User: The target is the ribonuclease VapC from Mycobacteriaceae, possibly just one domain of it, and the binder is a 65-residue minibinder with three helices.

Target sequence: MAGVVVVDTDLVIDFLRGKGPGVPLVRELVASHRLRVTAITAFELRVGADFLARRDDILRLVRSRTFPLDARSALRAGDVAAALRRDGQDIGMADCLQAGICLNFDLPLATRNHEYFQRVDGLRLHEAG

Starting binder: SIISDIRERYKGSSDPKMRAVYRAALERLATASPEEARRIYREVMEEVGKLEMKDDELLLRSVGQ

In silico complex, binder last:
């Protein structure tokens, strides 16, 4: 049984623009009603270059499928950041926050940055093929 | 919090089926442990996805070939 998938911001942008390597995966997840995003992606879309031109699509995408950055997710993201810093393998704050939300809600993440996110213990990475 | 997020979604929704999902979730959350609350939230978001067919249809049509 196929579950929901959190999709990283750059893949969502590919989908919204209709071009780039993320288009096939994200279109499939939208068509099967499995696409989810996080508050991090919602923020990035709101401040990004596509908001003015794609307002309706962005609002439609984020309004009922966004997982929150709540206190537990943020603390879990801090655990990720601390562990990776201890090992010399930092992946940046936004990526740690994405991972923390996915871990807190036990969700798989689709991303092009497999090398960075595979460093995160317990995070499931969604395979596009 | 998870409870306040779902309460806001309930207030912002005009779809009777979505409102019913959110209302049922709030009842379950009233007695849920933190672990149960995270599981309930994930389940709510999956159920809402099944009801979002119109939004997904519009997204697919709007994002051109």
């Amino acid at each position: 049984m196929a579950g929901v998938v959190v999709v990283d911001t750059d893949l969502v942008i590919d989908f919204l623009r209709g071009k780039g390597p993320g288009v096939p995966l994200v279109r499939e997840l939208v068509a099967s009603h499995r696409l989810r995003v996080t508050a991090i992606t919602a923020f990035e879309l709101r401040v990004g270059a596509d908001f003015l031109a794609r307002r309706d699509d962005i609002l439609r995408l984020v309004r009922s499928r966004t997982f929150p950055l709540d206190a537990r997710s943020a603390l879990r993201a801090g655990d990720v950041a601390a562990a990776l810093r201890r090992d010399g393998q930092d992946i940046g704050m936004a990526d740690c926050l994405q991972a923390g939300i996915c871990l807190n809600f036990d969700l798989p993440l689709a991303t092009r940055n497999h090398e960075y996110f595979q460093r995160v213990d317990g995070l499931r990475l969604h395979e596009a093929g | 919090s998870i409870i306040s997020d779902i309460r806001e979604r309930y207030k912002g929704s005009s779809d009777p089926k979505m409102r019913a999902v959110y209302r049922a979730a709030l009842e379950r959350l009233a007695t849920a442990s933190p672990e149960e609350a995270r599981r309930i939230y994930r389940e709510v978001m999956e159920e809402v996805g099944k009801l979002e067919m119109k939004d997904d249809e519009l997204l697919l049509r709007s994002v051109g070939q």

What is the site like?

Expert: It mixes hydrophobic target residues, including F15, L16, V30, L61, F67 and F105, with polar ones such as H33, D57, S64 and the arginines R60, R63 and R65. All structures and outcomes here are model predictions, untested by experiment. Each step is compared with the template, the best design so far.

User: Does M45L, in the binder's third helix, show enhanced affinity over the starting template?

Expert: No, predicted affinity is comparable. Methionine lies against target R65, T66 and F67 and makes a backbone hydrogen bond to R36. The shorter, branched leucine keeps no steady contact, and binder R42 loses its hydrogen bond to the target's F105 backbone. The contacts don't explain why this costs so little. M45 stays.

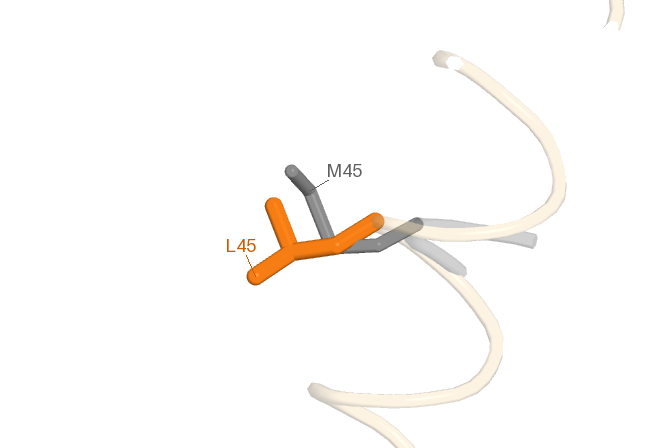
M45L, with the old binder overlaid on the new pose, the old side chain gray and the new one orange; target residues, blue in these close-ups, are too distant to appear. In every panel, a dashed line is a polar contact in that particular model; the text goes by what most predictions agree on, which may be fewer bonds.

User: Give a verdict on L59G, further along that helix: tighter, looser, or the same?

Expert: Looser, as modelled. Leucine rests against target D57, R60 and L61, whereas the glycine variant cannot be placed with confidence. Glycine removes the side chain and tends to destabilize helices, and either effect could contribute. L59 stays.

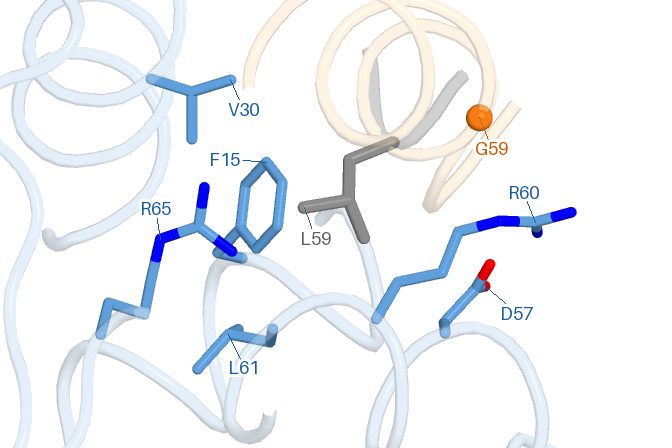
L59G with target F15, V30, D57, R60, L61 and R65.

User: Can E46Q, also in helix 3, out-bind the template?

Expert: No, it is predicted to tie. Glutamate and glutamine are similar in size and both lean on target V4, so the charge seems unimportant here. The template is unchanged.

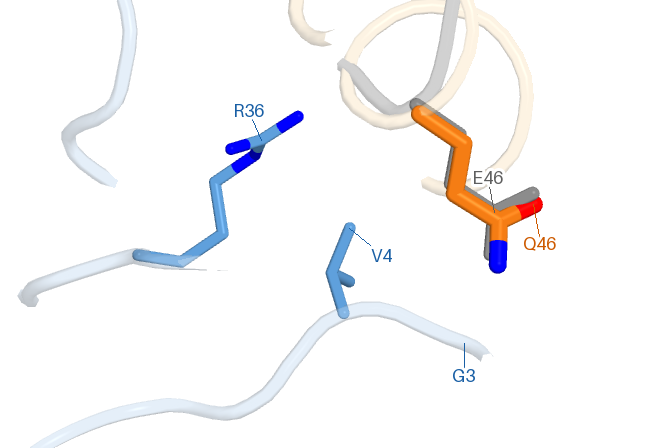
E46Q with target G3, V4 and R36.

User: Does M53Y, in the same helix, enhance affinity?

Expert: No, computed affinity is comparable. Methionine sits against target H33, while tyrosine only grazes it. The aromatic ring appears to add nothing, and M53 stays.

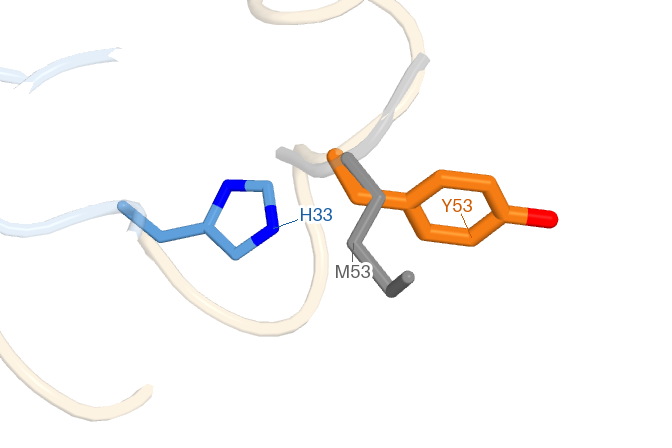
M53Y beside target H33.

User: Is Y22W, in helix 2, tighter, looser, or the same?

Expert: About the same, by prediction. Neither ring holds a steady contact with the target, and binder M45 slips off target T66 without evident cost. Y22 stays.

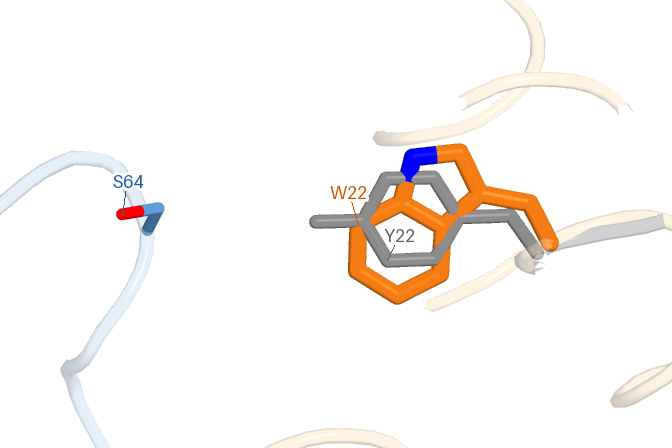
Y22W near target S64.

User: Can D5N+E52Q+L58E, spanning helices 1 and 3, out-bind the template?

Expert: Yes, it is predicted to, and it becomes the template. Position 5 has no steady contact before or after. E52 forms a salt bridge with target R65 and both touches and hydrogen-bonds to S64; neutral Q52 bonds to the S64 backbone instead. E58 lies against target R60 as leucine does, now with a complementary charge.

The pose also shifts. Binder M18 meets target S64, D55 hydrogen-bonds to it, and R38 moves clear of the like-charged target R72, while binder R9 loses its bonds to the R63 and T66 backbone. No single substitution can take the credit.

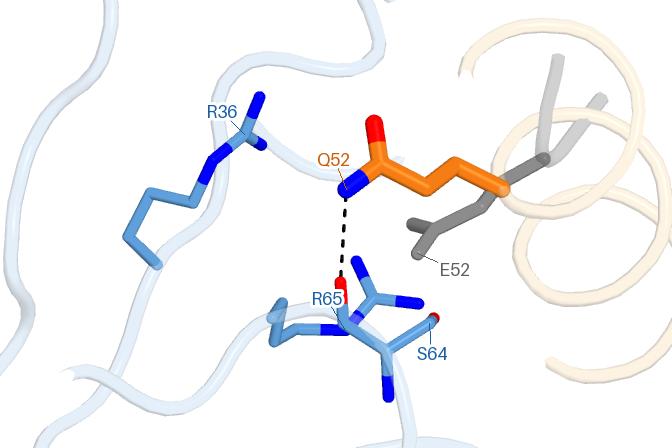
E52Q with target R36, S64 and R65.

User: Does D56E, in helix 3, show enhanced affinity over this new template?

Expert: No, predicted affinity is diminished. Aspartate nestles against target V30 and H33, hydrogen-bonds to H33 and forms a salt bridge with R65. Glutamate gives no reliable pose. Its charge is identical, so the extra methylene probably spoils a close geometric fit. D56 stays.

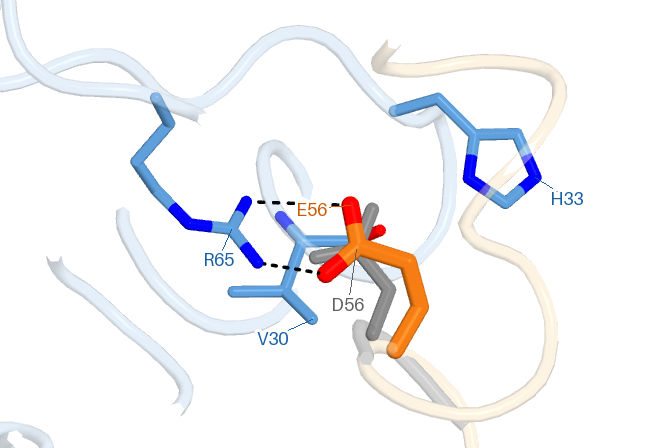
D56E with target V30, H33 and R65.

User: What is the verdict on M53S?

Expert: Much the same in the model. Small serine hardly reaches target H33, and the pose shifts. Binder R9 regains the target's T66 backbone and Y41 meets F67, but R38 returns near R72, and M18 and D55 lose S64. With tyrosine and serine both tolerated, methionine's contact with H33 looks dispensable. The template stands.

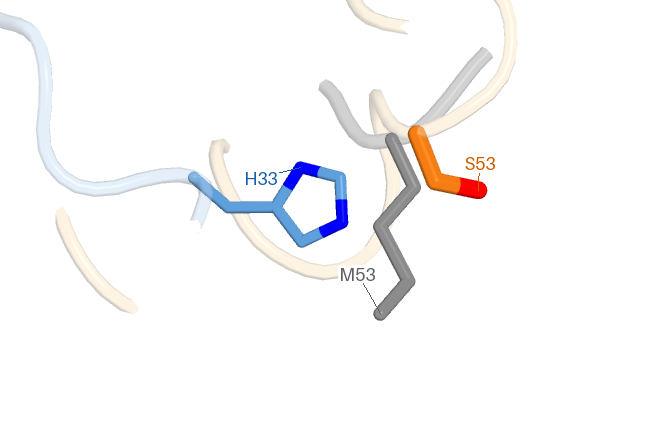
M53S beside target H33.

User: Can D56A+L59F+Q65A, in helix 3 and the tail, out-bind the template?

Expert: No, it falls far short in the prediction, with no trustworthy pose. Alanine cannot make D56's bonds to target H33 and R65. Phenylalanine puts a rigid ring where leucine fits among target F15, D57, R60 and L61. Binder Q65 only brushes R27, so the other substitutions are likelier causes, though their effects can't be separated. None is kept.

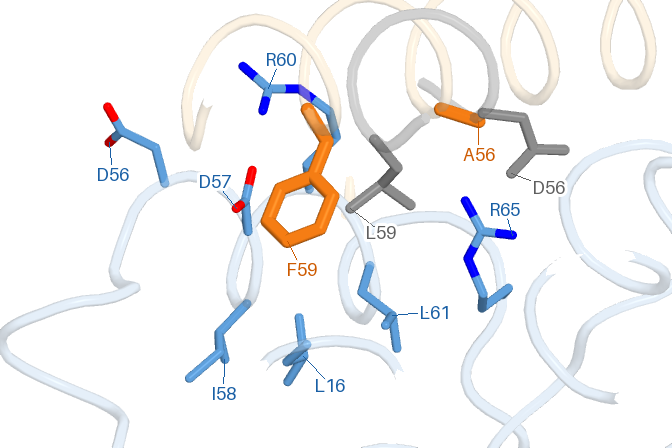
L59F and D56A overlaid on the earlier design's pose, with target residues including L16, D57, R60, L61 and R65.

User: Does L59H enhance affinity?

Expert: No, computed affinity is diminished and the pose is uncertain. Histidine offers a flat, polar ring to the partly hydrophobic patch around target F15 and L61. Taken with glycine, this suggests that the spot needs leucine's shape and nonpolar surface. L59 stays.

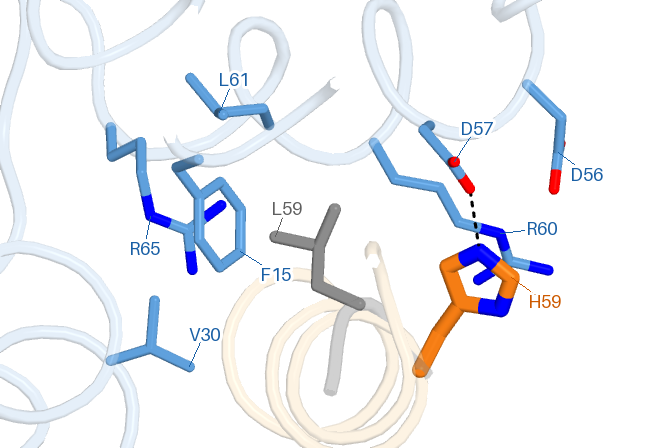
L59H with target residues including F15, D57, R60 and L61.

User: Is S14K+D56E+Q65M tighter, looser, or the same?

Expert: Far looser, as predicted, and no pose is convincing. D56E again disturbs the residue that bonds to target H33 and R65. Binder S14, in the loop after helix 1, scarcely touches target R63, and Q65 scarcely touches R27. Lysine might be repelled by R63, but the added loss over D56E alone can't be assigned. The template stands.

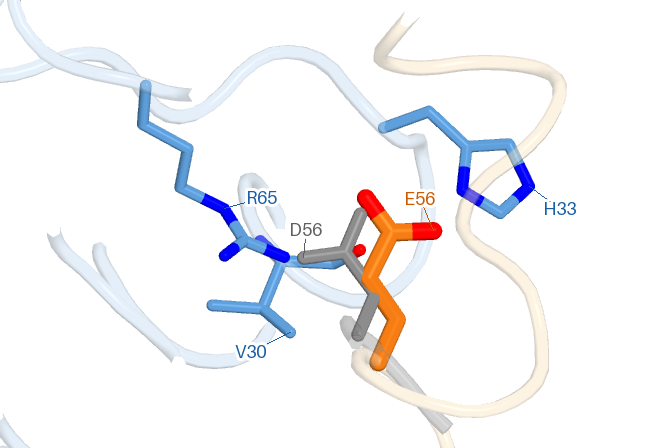
D56E, from S14K+D56E+Q65M, with target V30, H33 and R65.

User: Can D15E+Q52Y+D56L out-bind the template?

Expert: No, it is expected to fall far short, and its placement is unreliable. In the template, loop residue D15 rests on target R63 and Q52 bonds to the S64 backbone; both are replaced by larger residues. Leucine at 56 is near aspartate's size but cannot bond to target H33 or R65. That is a plausible cause, though not isolated. All are dropped.

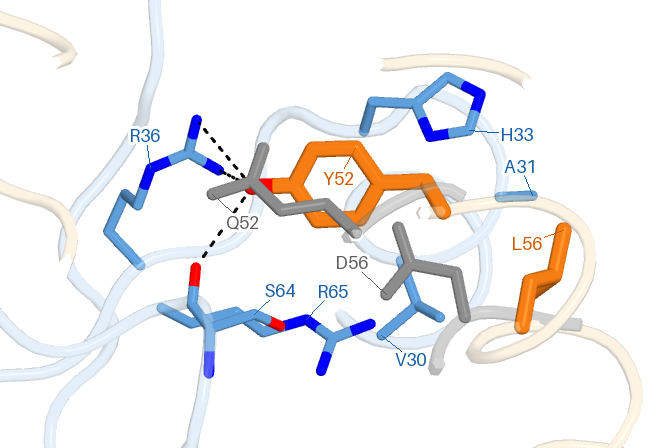
D56L and Q52Y with target V30, A31, H33, R36, S64 and R65.

User: Does D56E+L59R+Q65E show enhanced affinity?

Expert: No, predicted affinity is greatly diminished, with no dependable pose. Besides lengthening D56, it swaps the leucine on target F15 and L61 for a long, positive side chain near target R60. Glutamate at 65 could in principle attract target R27, but any benefit is hidden. The template is retained.

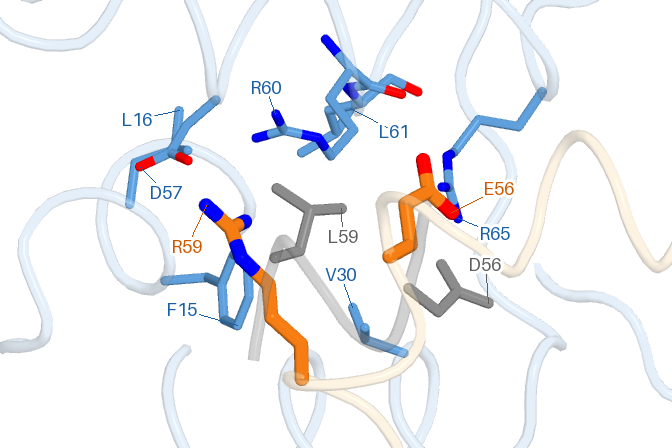
D56E and L59R overlaid on the earlier design's pose, with target residues including F15, V30, R60, L61 and R65.

User: And the verdict on S4E, in helix 1?

Expert: The same, as computed. Neither residue steadily touches the target, so the new charge has no evident partner. Binder G64 loses a backbone hydrogen bond to target R27 with little consequence. S4 stays.

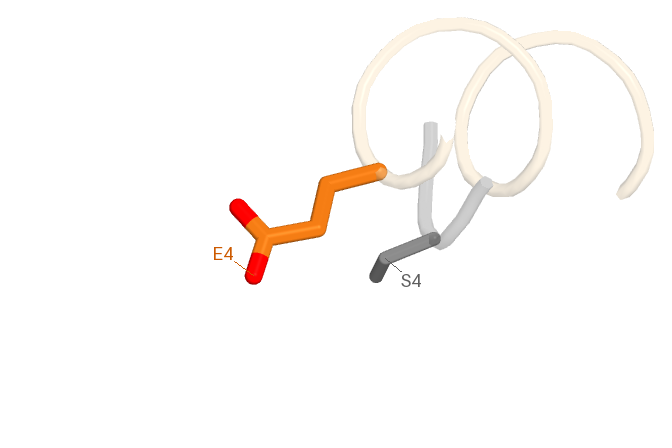
S4E, with no target residue close enough to draw.

User: Can V63A, just past helix 3, out-bind the template?

Expert: No, the model has them tied. Valine covers target F15 and L16, while alanine reaches only F15. As the pose shifts, binder G64 trades its hydrogen bond to target R27 for one to the L16 backbone, and D55 loses its bond to S64. The gain may help offset the losses. V63 stays.

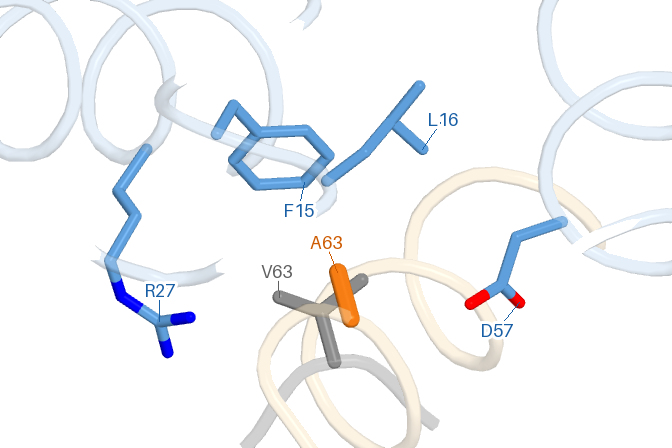
V63A with target F15, L16, R27 and D57.

User: Does S14V enhance affinity?

Expert: Yes, predicted affinity is enhanced, and this becomes the template. Where serine just skims target R63, valine packs against it. Arginine's long carbon stem can support a nonpolar neighbor, which may explain the gain. It comes despite the loss of binder G64's hydrogen bond to target R27.

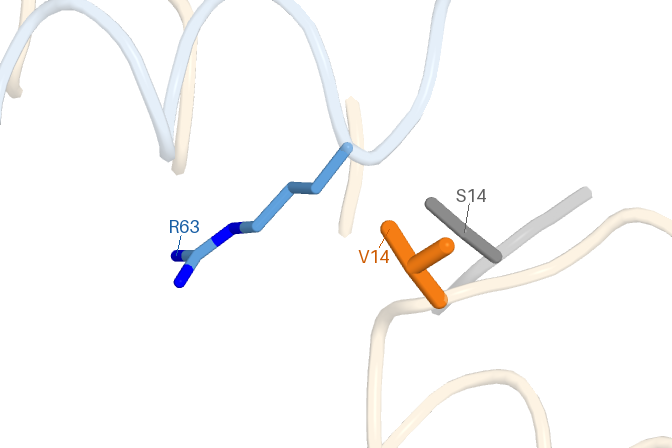
S14V beside target R63.

User: Is M53F+D55T+L59Y tighter, looser, or the same?

Expert: Far looser in the prediction, with no credible pose. D55 lies on target R60, pairs with R63 and hydrogen-bonds to S64, and threonine cannot keep the salt bridge. Tyrosine puts another ring in leucine's place by target F15 and L61. Position 53, by target H33, tolerates other changes, so the latter two substitutions are likelier causes, though neither is isolated. None is carried forward.

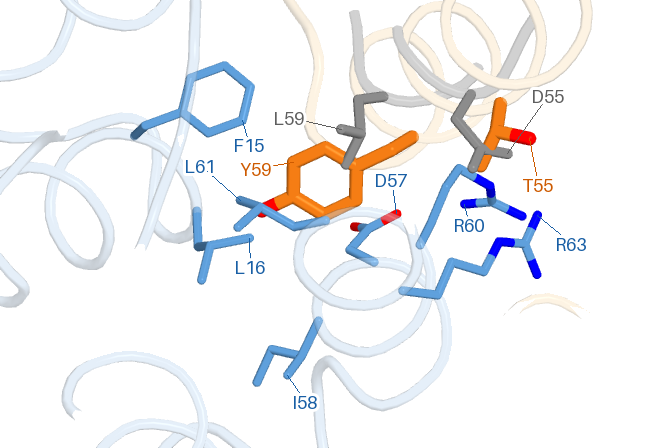
L59Y and D55T overlaid on the earlier design's pose, with target residues including F15, D57, R60, L61 and R63.

User: Can R9L, in helix 1, out-bind the template?

Expert: Yes, by a large predicted margin, and it is kept. Arginine has no steady contact in the template, whereas leucine packs against target F67 and F105, probably burying their exposed hydrophobic surface. Binder N5 now hydrogen-bonds to target N104 and touches F105 too. Binder V14 and D15 lose contact with R63, so valine's earlier role no longer shows.

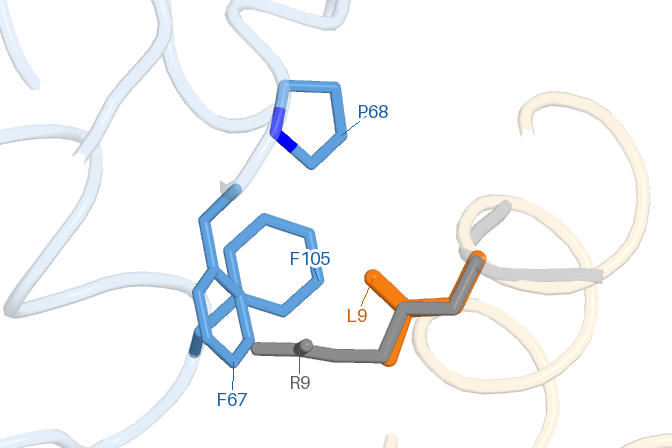
R9L, with the old binder overlaid on the new pose, near target F67, P68 and F105.

User: Which design is best overall?

Expert: The one carrying D5N+R9L+S14V+E52Q+L58E. It is predicted to bind far better than the start, and its modelled interface is confident.

Final binder: SIISNIRELYKGSVDPKMRAVYRAALERLATASPEEARRIYREVMEEVGKLQMKDDEELLRSVGQ

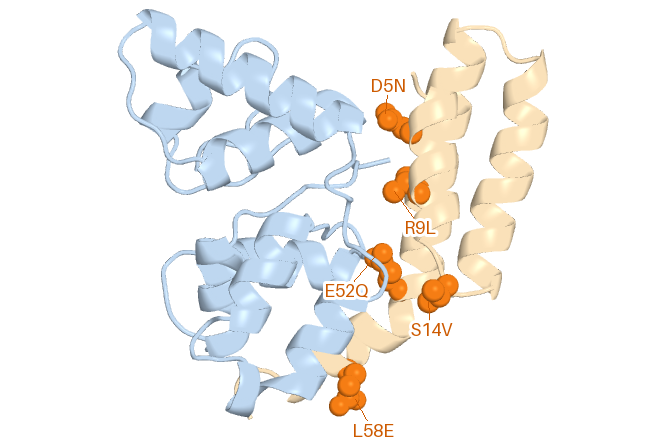
The final complex, with the target pale blue, the binder pale orange and side chains that differ from the start as orange spheres.

User: So what does this target want from a binder?

Expert: The predictions favor hydrophobic anchors at both ends of the site: leucine at binder position 9 on target F67 and F105, and leucine at 59 among F15, D57, R60 and L61. They also favor the short aspartate at 56, bonded to target H33 and R65.

In supporting roles, binder N5 bonds to target R72 and N104, Q52 to R36 and S64, and D55 to R63, while E58 lies on R60 and L60 on V30 and A31, though none is varied alone. Valine at 14 helps when introduced, but its contact doesn't persist. Binder positions 4, 22, 45, 46, 53 and 63 tolerate the substitutions tried, without gain.

The predictions argue against arginine at 9, glycine or histidine at 59, and even the conservative glutamate at 56. Alanine or leucine at 56, and larger rings or arginine at 59, also look unfavorable, though only on evidence from combined substitutions.